# Substitutions in an antibody Fv against ribosomal protein eL20

The target was large ribosomal subunit protein eL20 from Methanopyrus kandleri.

Target sequence: MSEVKVFEVRGTFRMGDEPRQPFTRQVPATSEEEALEKVYSDLGSEHGVSRMEIQIEEIREIDPSKVEDPILRRLLGVEE

Starting antibody Fv, numbered sequentially along each chain: VH: QVQLVESGGGVVQPGRSLRLSCAASGFTFSDYRMHWVRQAPGKGLEWVAVIYRGVDLTYSVDSVKGRFTISRDNSKNTLFLQMNSLRAEDTAVYYCAKFESRSSSSYYFDVWGQGTTVTVSS VL: QSVLTQPPSVSAAPGQKVTISCSGSSSNIGRNAVSWYQQLPGTAPKLLIYDDNKRPSGIPDRFSGSKSGTSTTLGITGLQTGDEADYYCGTREGGRFSVVFGGGTKLTVL

Predicted starting complex, target first:
Amino acid sequence: MSEVKVFEVRGTFRMGDEPRQPFTRQVPATSEEEALEKVYSDLGSEHGVSRMEIQIEEIREIDPSKVEDPILRRLLGVEE
Amino acid sequence: QVQLVESGGGVVQPGRSLRLSCAASGFTFSDYRMHWVRQAPGKGLEWVAVIYRGVDLTYSVDSVKGRFTISRDNSKNTLFLQMNSLRAEDTAVYYCAKFESRSSSSYYFDVWGQGTTVTVSS
Amino acid sequence: QSVLTQPPSVSAAPGQKVTISCSGSSSNIGRNAVSWYQQLPGTAPKLLIYDDNKRPSGIPDRFSGSKSGTSTTLGITGLQTGDEADYYCGTREGGRFSVVFGGGTKLTVL
Repeated sequence: MSEVKVFEVRGTFRMGDEPRQPFTRQVPATSEEEALEKVYSDLGSEHGVSRMEIQIEEIREIDPSKVEDPILRRLLGVEE
Repeated sequence: QVQLVESGGGVVQPGRSLRLSCAASGFTFSDYRMHWVRQAPGKGLEWVAVIYRGVDLTYSVDSVKGRFTISRDNSKNTLFLQMNSLRAEDTAVYYCAKFESRSSSSYYFDVWGQGTTVTVSS
Repeated sequence: QSVLTQPPSVSAAPGQKVTISCSGSSSNIGRNAVSWYQQLPGTAPKLLIYDDNKRPSGIPDRFSGSKSGTSTTLGITGLQTGDEADYYCGTREGGRFSVVFGGGTKLTVL
């Protein structure tokens, strides 16, 4: 069974004529490929941007203790 | 046994195009990221491009952006490198390499092909 | 010029030990695991060490790897003439999608 990890994804996106907006997302996933698909889907749902308007710059697995989202922290069992 | 075999190299003039192929066998090709790495005559290794398991997730070194396109056909277990607007500095042996990882910080090539030679000269 | 720095050459006699250094930065060697590759004359590179210090099946234990901070070292003991080759370190740059290599070290067995 693949273990669920947390990935931090960084990049930029553009909405129409606006300057590119930076983003950083932390998502639970079993692979970088799954994490990237979640980020594309989340940004599309939240901002109405297509994959062509999103540029992924970095992705890395992070230590669960460094997760910032309080709900995700609780789900990972890192609350204290 | 895992095997990668490159083809499509040759001698071409600057400005022309070549398409390299890499035939894969002995593993589930669609499960793995694949890379191209090149080596100019008498020089070291230079990473060129990667394609993730999804065919629309690709990245390349800046010196080839806009000119080279990595792609794959998972139904045929084949990796491709389309090289357009070739320049003399693209002269190299091109290797197909299989990515492997044991953790997220792990990034290594466990199997390499024999290479195919591209020579760009006038 | 390569992102990772290796000496251009090293040499030692058969039976002796040699080390090959590879220096990088906190964004590459300091964050990501290192691999080492052997390239015998006229051949493709071959994986020698992965994940800093692990050997794939078939690589004898006289090859070893170690890492301290932003530097890594390939060690070879019991040198044989068949070890004459170019040796490359490689690692991921940050969380980017690229791999960076050292410039290579030519090992001569005298």

All structures and effects here were computed predictions, and none was confirmed by experiment.

## Heavy L57F and S105D

The first mutant replaced heavy Leu57, which grazed target Leu36 and Tyr40 from CDR-H2, and heavy Ser105 in CDR-H3, which had no lasting contact. The pair was predicted to stabilize the complex and became the reference, the design on which further mutants were built and judged.

Heavy Phe57 rested against target Leu36 and Ile56, and nearby heavy Tyr59 gained a hydrogen bond to target Glu57. Heavy Asp105 found no steady partner. The larger ring plausibly filled a hydrophobic patch between helix and strand, although neither substitution was tested alone.

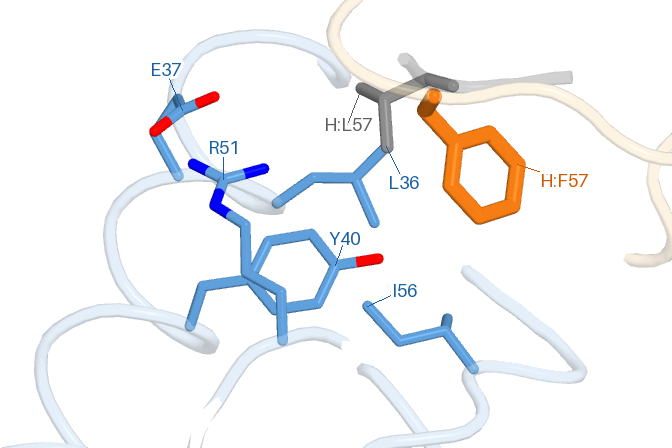
Heavy L57F, with the old side chain in gray, the new one in orange, and target Leu36, Glu37, Tyr40, Arg51 and Ile56 in blue. Each close-up shows one of several predicted models, with close polar atoms joined by dashes; the text counts only contacts that most of the models share.

## Heavy Y52H and light F97R

Heavy Tyr52 in CDR-H2 hydrogen-bonded to target Glu32 and touched Glu33 and Leu36, while light Phe97 in CDR-L3 lay along the target strand from Ile56 to Ile59. Replacing both was predicted to destabilize the complex.

Heavy His52 bonded to target Glu33 instead, and light Arg97 bonded to the backbone of target Ile56 but covered less of the strand. New salt bridges elsewhere apparently did not make up for the reduced packing.

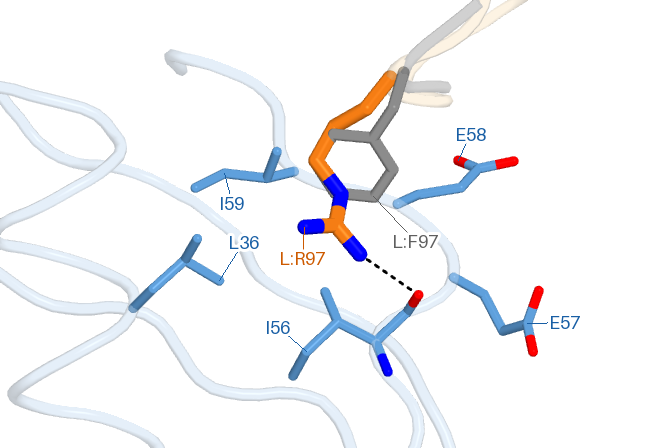
Light F97R with target Leu36 and Ile56 through Ile59.

## Heavy D56E

Heavy Asp56 in CDR-H2 only brushed target Arg51. Lengthening it to glutamate had a destabilizing predicted effect. The new carboxylate sat close to target Glu37, suggesting charge repulsion, and heavy Tyr52 lost its contact with target Leu36.

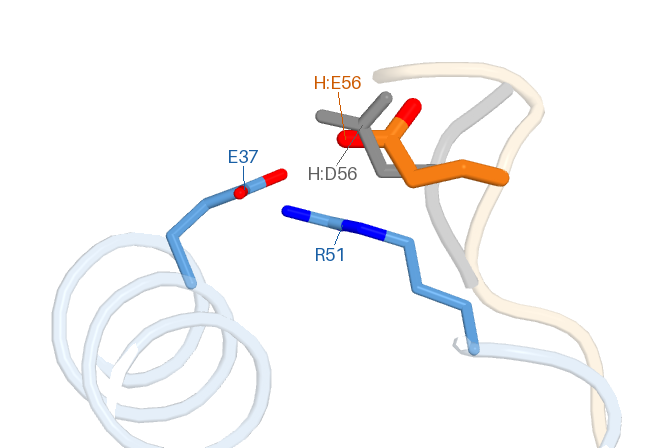
Heavy D56E with target Glu37 and Arg51.

## Heavy D56S

The same aspartate, at the fringe of target Arg51, next became serine. Predicted stability was essentially unchanged, and the reference stayed. Heavy Ser56 hydrogen-bonded to target Glu37, so a small neutral group seemed compatible with that acid without offering an advantage.

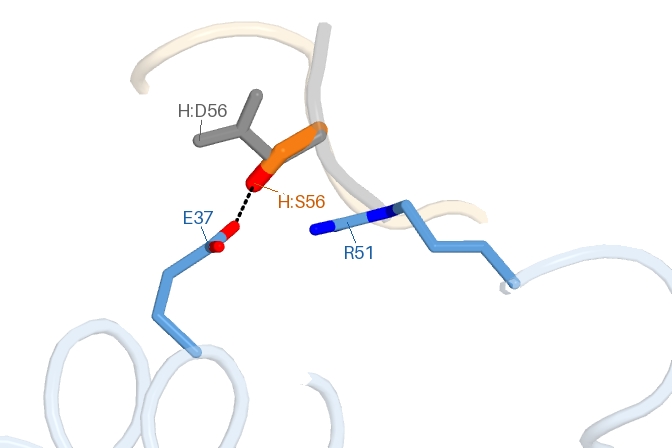
Heavy D56S with target Glu37 and Arg51.

## Heavy Y59H and light R96N

Heavy Tyr59 in CDR-H2 hydrogen-bonded to target Glu57, and light Arg96 in CDR-L3 lay against target Glu58 in a salt bridge. Together, the substitutions were predicted to destabilize the complex severely.

The mutant could not be placed reliably on the target. Disturbing both partners of these neighboring glutamates may have loosened the hold on the strand.

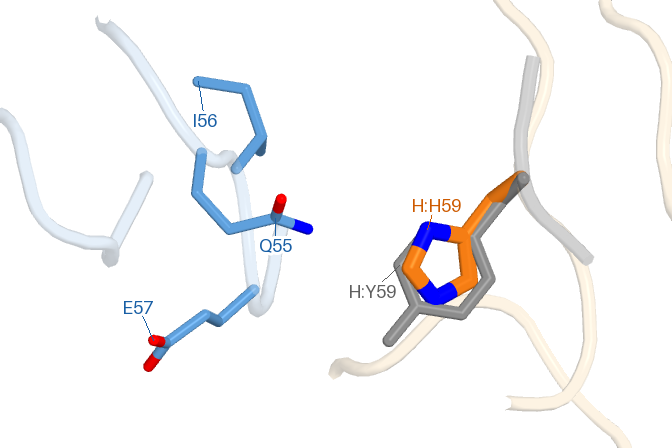
Heavy Y59H with target Gln55, Ile56 and Glu57.

## Light G95V and F97I

In CDR-L3, light Gly95 made a backbone-to-backbone hydrogen bond with target Ile59, and light Phe97 covered target Ile56 through Ile59. A large destabilization was predicted for this mutant.

No trustworthy binding arrangement emerged. Valine and isoleucine both branch close to the backbone and might have distorted the loop, but there were no contacts to check this against.

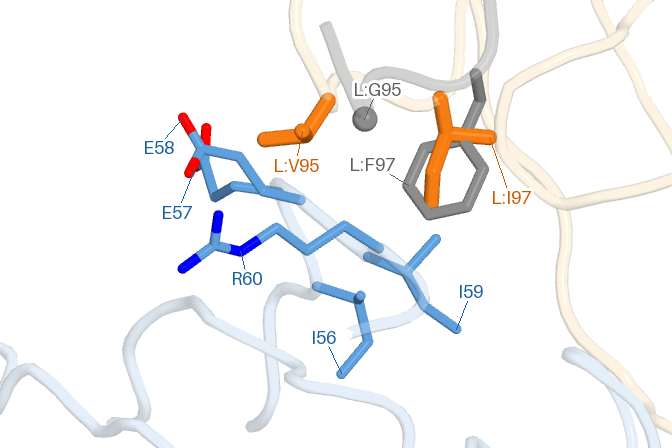
Light G95V and F97I with target Ile56 through Arg60.

## Light G95A and F97P

The same strand-contacting glycine and phenylalanine became alanine and proline. This pair was predicted to leave stability about the same and was not kept.

Light Ala95 preserved the backbone bond and added packing against target Glu58 and Arg60, whereas light Pro97 only skimmed target Glu57. Gains at position 95 and in the heavy chain may have offset the missing ring.

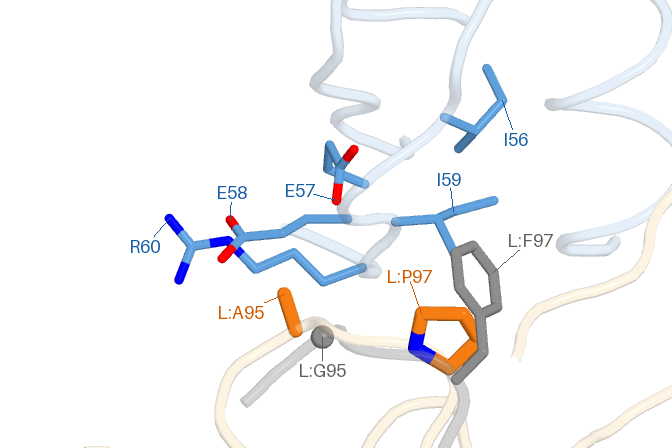
Light G95A and F97P with target Ile56 through Arg60.

## Heavy S104R and light R31W

Heavy Ser104 in CDR-H3 touched and hydrogen-bonded to target Glu61, while light Arg31 in CDR-L1 sat near the similarly charged target Arg60. Replacing them made little predicted difference, so the reference stood.

Heavy Arg104 formed a salt bridge with target Glu61, and light Trp31 leaned on target Arg60. Both looked chemically favorable, so the contacts did not explain the flat result.

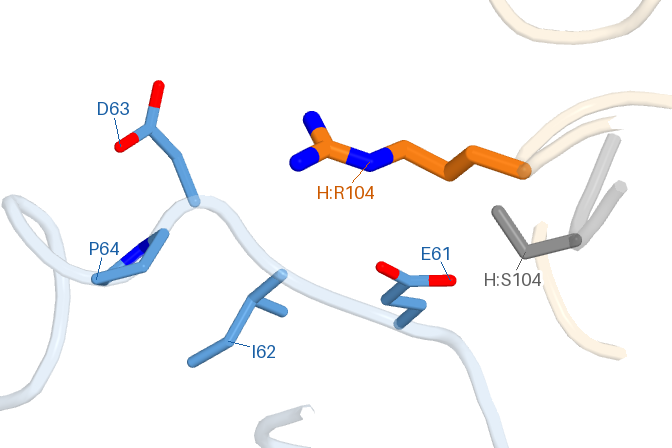
Heavy S104R with target Glu61, Ile62, Asp63 and Pro64.

## Heavy F57I and light R31S

Heavy Phe57 spanned target Leu36 and Ile56, and light Arg31 faced target Arg60. The substitutions were predicted to destabilize the complex.

Heavy Ile57 touched target Leu36 and Glu37 but no longer reached Ile56. Light Ser31 removed the like-charge pairing and made a backbone hydrogen bond with target Arg60. Losing the ring probably outweighed that relief.

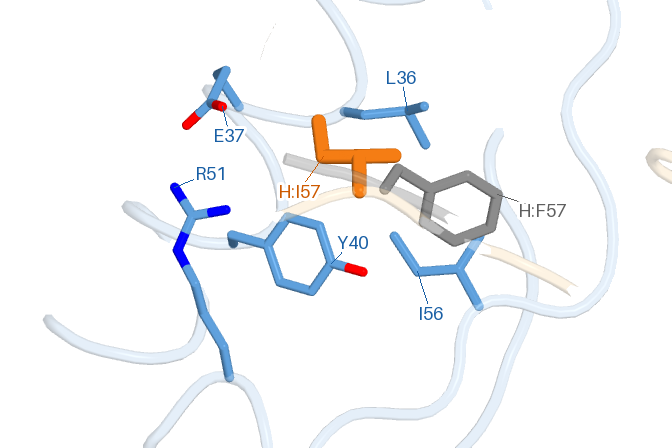
Heavy F57I with target Leu36, Glu37, Tyr40, Arg51 and Ile56.

## Heavy F57I and Y59Q

This mutant again replaced the ring on target Leu36 and Ile56, along with heavy Tyr59, the partner of target Glu57. The modelled complex was destabilized.

Heavy Ile57 contacted only target Leu36, and heavy Gln59 bonded to the backbone of target Ile56. Designs with leucine or isoleucine at heavy 57 had all trailed the reference, suggesting that this patch suited a broad aromatic side chain.

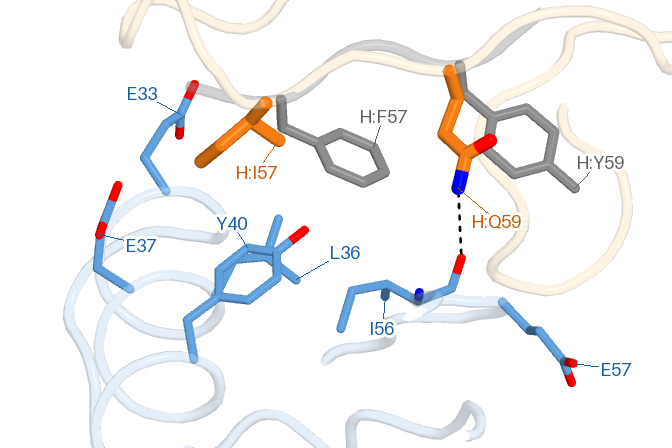
Heavy F57I and Y59Q with target residues including Leu36, Tyr40, Ile56 and Glu57.

## Light G95N and R96V

Light Gly95 paired with the backbone of target Ile59, and light Arg96 formed a salt bridge with target Glu58. Changing both was predicted to destabilize the complex.

Light Asn95 kept the backbone bond and touched target Glu58 and Arg60, but light Val96 scarcely reached target Glu57 and Glu58. Removing a positive charge beside these acids was a likely cost.

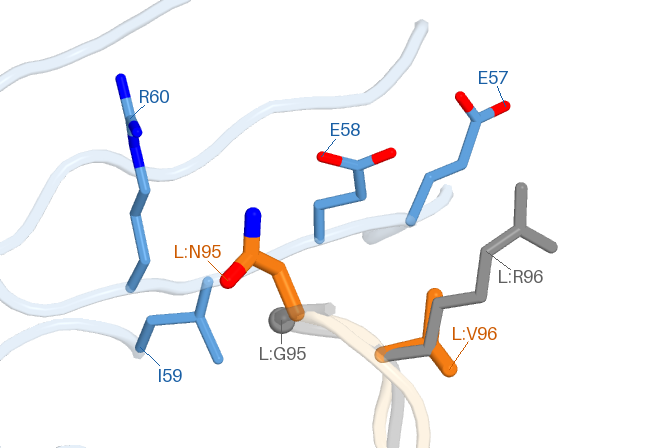
Light G95N and R96V with target Glu57 through Arg60.

## Light R31Y and R96N

Light Arg31 lay near target Arg60, and light Arg96 paired with target Glu58. With both made neutral, the complex was predicted to be strongly destabilized.

The binding geometry was too uncertain to interpret. Every mutant lacking light Arg96 had lost ground, which pointed to a role for that arginine, although it was never changed alone.

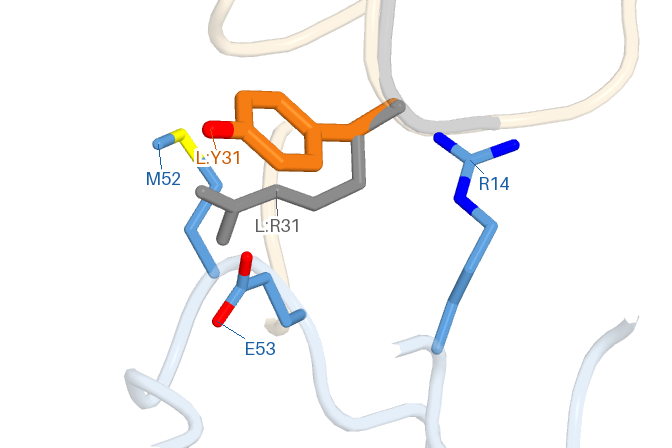
Light R31Y, with the old binder superimposed on the new pose, and target Arg14, Met52 and Glu53.

## Heavy R33K and light F97Y

Heavy Arg33 in CDR-H1 formed salt bridges with target Glu32 and Glu33, and light Phe97 lay over target Ile56 through Ile59. These conservative substitutions were predicted to destabilize the complex.

Heavy Lys33 bridged only to target Glu32. Light Tyr97 bonded to the backbone of target Ile56, but both it and light Arg96 lost packing against target Glu58. The added hydroxyl may have shifted the loop, though its effect could not be separated from the lysine's.

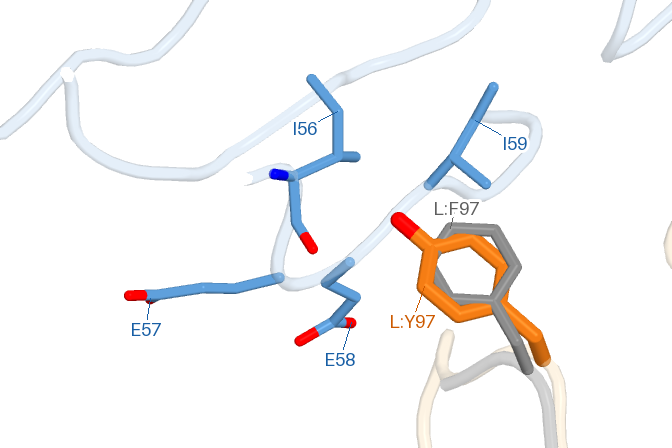
Light F97Y with target Ile56 through Ile59.

## Heavy Y52N and light R92V

Both original residues engaged target Glu32, heavy Tyr52 by a hydrogen bond and light Arg92 in CDR-L3 by a salt bridge. The prediction was a sharp destabilization.

No dependable pose remained. The cause may have been the simultaneous loss of these partners, together with the tyrosine's packing against target Glu33 and Leu36.

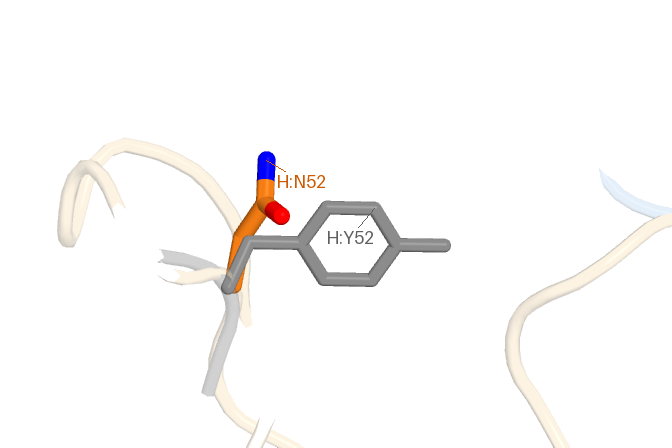
Heavy Y52N, with the old binder superimposed on the new pose and no target residue near enough to draw.

## Heavy D56Q

Heavy Asp56, in marginal contact with target Arg51, became glutamine. The substitution was predicted neither to stabilize nor to destabilize the complex appreciably, and it was not retained.

Heavy Gln56 hydrogen-bonded to target Glu37, as serine had. Since glutamine is about the size of glutamate, the earlier D56E penalty probably came from bringing a negative charge near that acid rather than from bulk.

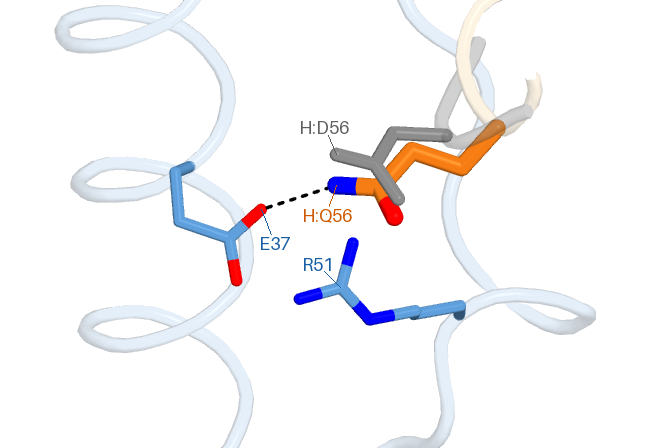
Heavy D56Q with target Glu37 and Arg51.

## Heavy R102P and light A33T

Neither heavy Arg102 in CDR-H3 nor light Ala33 in CDR-L1 touched the target consistently. Predicted stability held level after their replacement, leaving the reference in place.

The new residues also made no lasting contact. Hydrogen bonds appeared elsewhere, including one from heavy Tyr107 to target Glu32, without evident benefit.

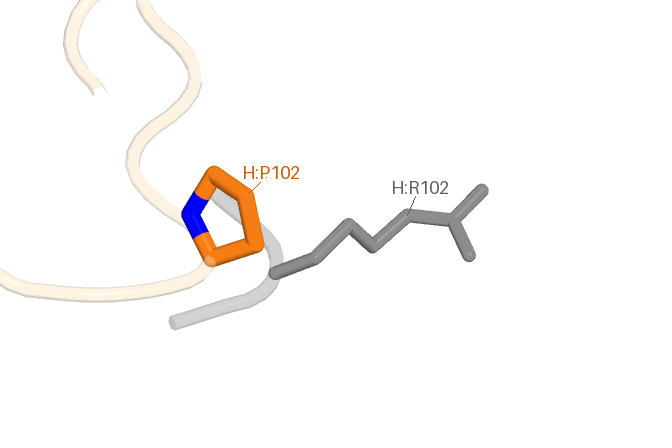
Heavy R102P, with no target residue near enough to draw.

## Heavy R53Y and light G95M

Heavy Arg53 in CDR-H2 rested on target Glu33, and light Gly95 bonded to the backbone of target Ile59. The mutant complex was predicted to be about as stable as the reference, and the pair was not carried forward.

Heavy Tyr53 still touched target Glu33. Light Met95 kept the backbone bond and reached target Glu58 and Arg60, while light Arg96 lost its packing against Glu58, perhaps an even trade.

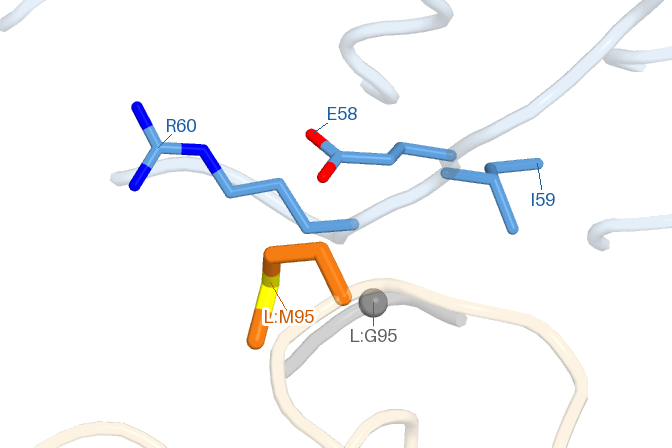
Light G95M with target Glu58, Ile59 and Arg60.

## Heavy R33N

Heavy Arg33, salt-bridged to target Glu32 and Glu33, was shortened to a neutral asparagine. This single substitution was predicted to stabilize the complex, and the mutant became the reference.

Heavy Asn33 made no steady contact. Heavy Val55 gained packing against target Leu36, heavy Tyr107 bonded to target Glu32, and light Arg92 exchanged its salt bridge with Glu32 for a bond to the backbone of target Ile59. Removing the long arginine may have let neighboring loops settle. However, the same new contacts had appeared in mutants with no benefit, so they did not fully explain the gain.

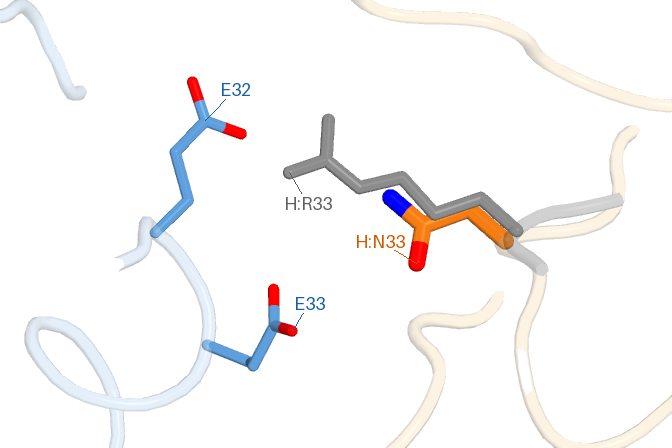
Heavy R33N with target Glu32 and Glu33.

## Heavy V55I and light G95S

In the new reference, heavy Val55 in CDR-H2 touched target Glu33, Leu36 and Glu37, and light Gly95 still paired with target Ile59. The substitutions were predicted to stabilize the complex slightly and were kept.

Heavy Ile55 extended its reach to target Tyr40. Light Ser95 retained the backbone bond and added contact with target Glu58 and Arg60, while light Arg96 lost packing against Glu58. Fuller coverage at either site could have supplied the small gain.

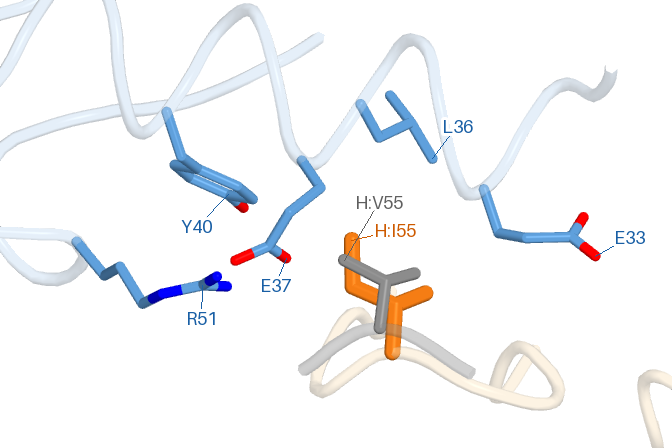
Heavy V55I with target Glu33, Leu36, Glu37, Tyr40 and Arg51.

## Heavy R33N, V55I, L57F and S105D with light G95S

The best design carried these five substitutions and was predicted to form a far more stable complex than the starting Fv, with a confidently modelled interface.

Final sequence: VH: QVQLVESGGGVVQPGRSLRLSCAASGFTFSDYNMHWVRQAPGKGLEWVAVIYRGIDFTYSVDSVKGRFTISRDNSKNTLFLQMNSLRAEDTAVYYCAKFESRSSDSYYFDVWGQGTTVTVSS VL: QSVLTQPPSVSAAPGQKVTISCSGSSSNIGRNAVSWYQQLPGTAPKLLIYDDNKRPSGIPDRFSGSKSGTSTTLGITGLQTGDEADYYCGTREGSRFSVVFGGGTKLTVL

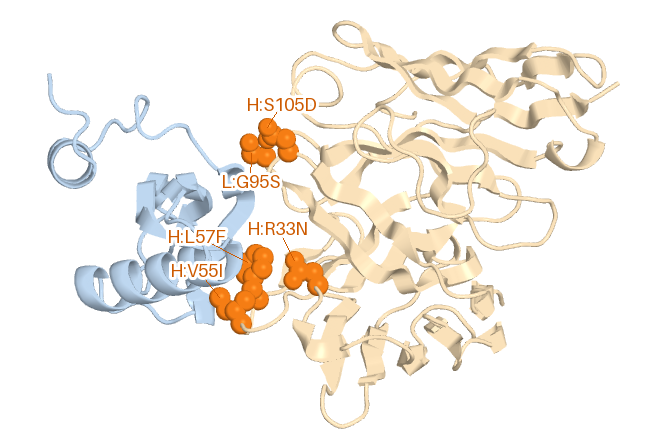
The whole final complex, with the target in pale blue, the binder in pale orange and the side chains that differ from the start as orange spheres.

## What the predictions favored against eL20

On the target's helix, the predictions favored hydrophobic and aromatic side chains from CDR-H2. Heavy Phe57 covered target Leu36 and Tyr40 and reached Ile56 on the strand, heavy Ile55 lay along the helix, and heavy Tyr52 combined packing against target Leu36 with a hydrogen bond to Glu32. At heavy 33, asparagine was preferred to arginine despite the acids nearby, so salt bridges alone were a poor guide.

On the strand, they favored a backbone bond from light 95 to target Ile59, which glycine, serine, alanine and methionine all supported. Light Arg96 supplied positive charge beside target Glu57 and Glu58, heavy Tyr59 hydrogen-bonded to Glu57, and light Phe97 covered target Ile56 through Ile59, although proline was tolerated there alongside light Ala95.

The clearest thing to avoid was glutamate at heavy 56, next to target Glu37. The predictions also disfavored mutants that replaced heavy Tyr52, Phe57 or Tyr59, removed light Arg92 or Arg96, or put valine at light 95 or arginine, isoleucine or tyrosine at light 97. Those warnings came from paired substitutions, so each position's share remained uncertain.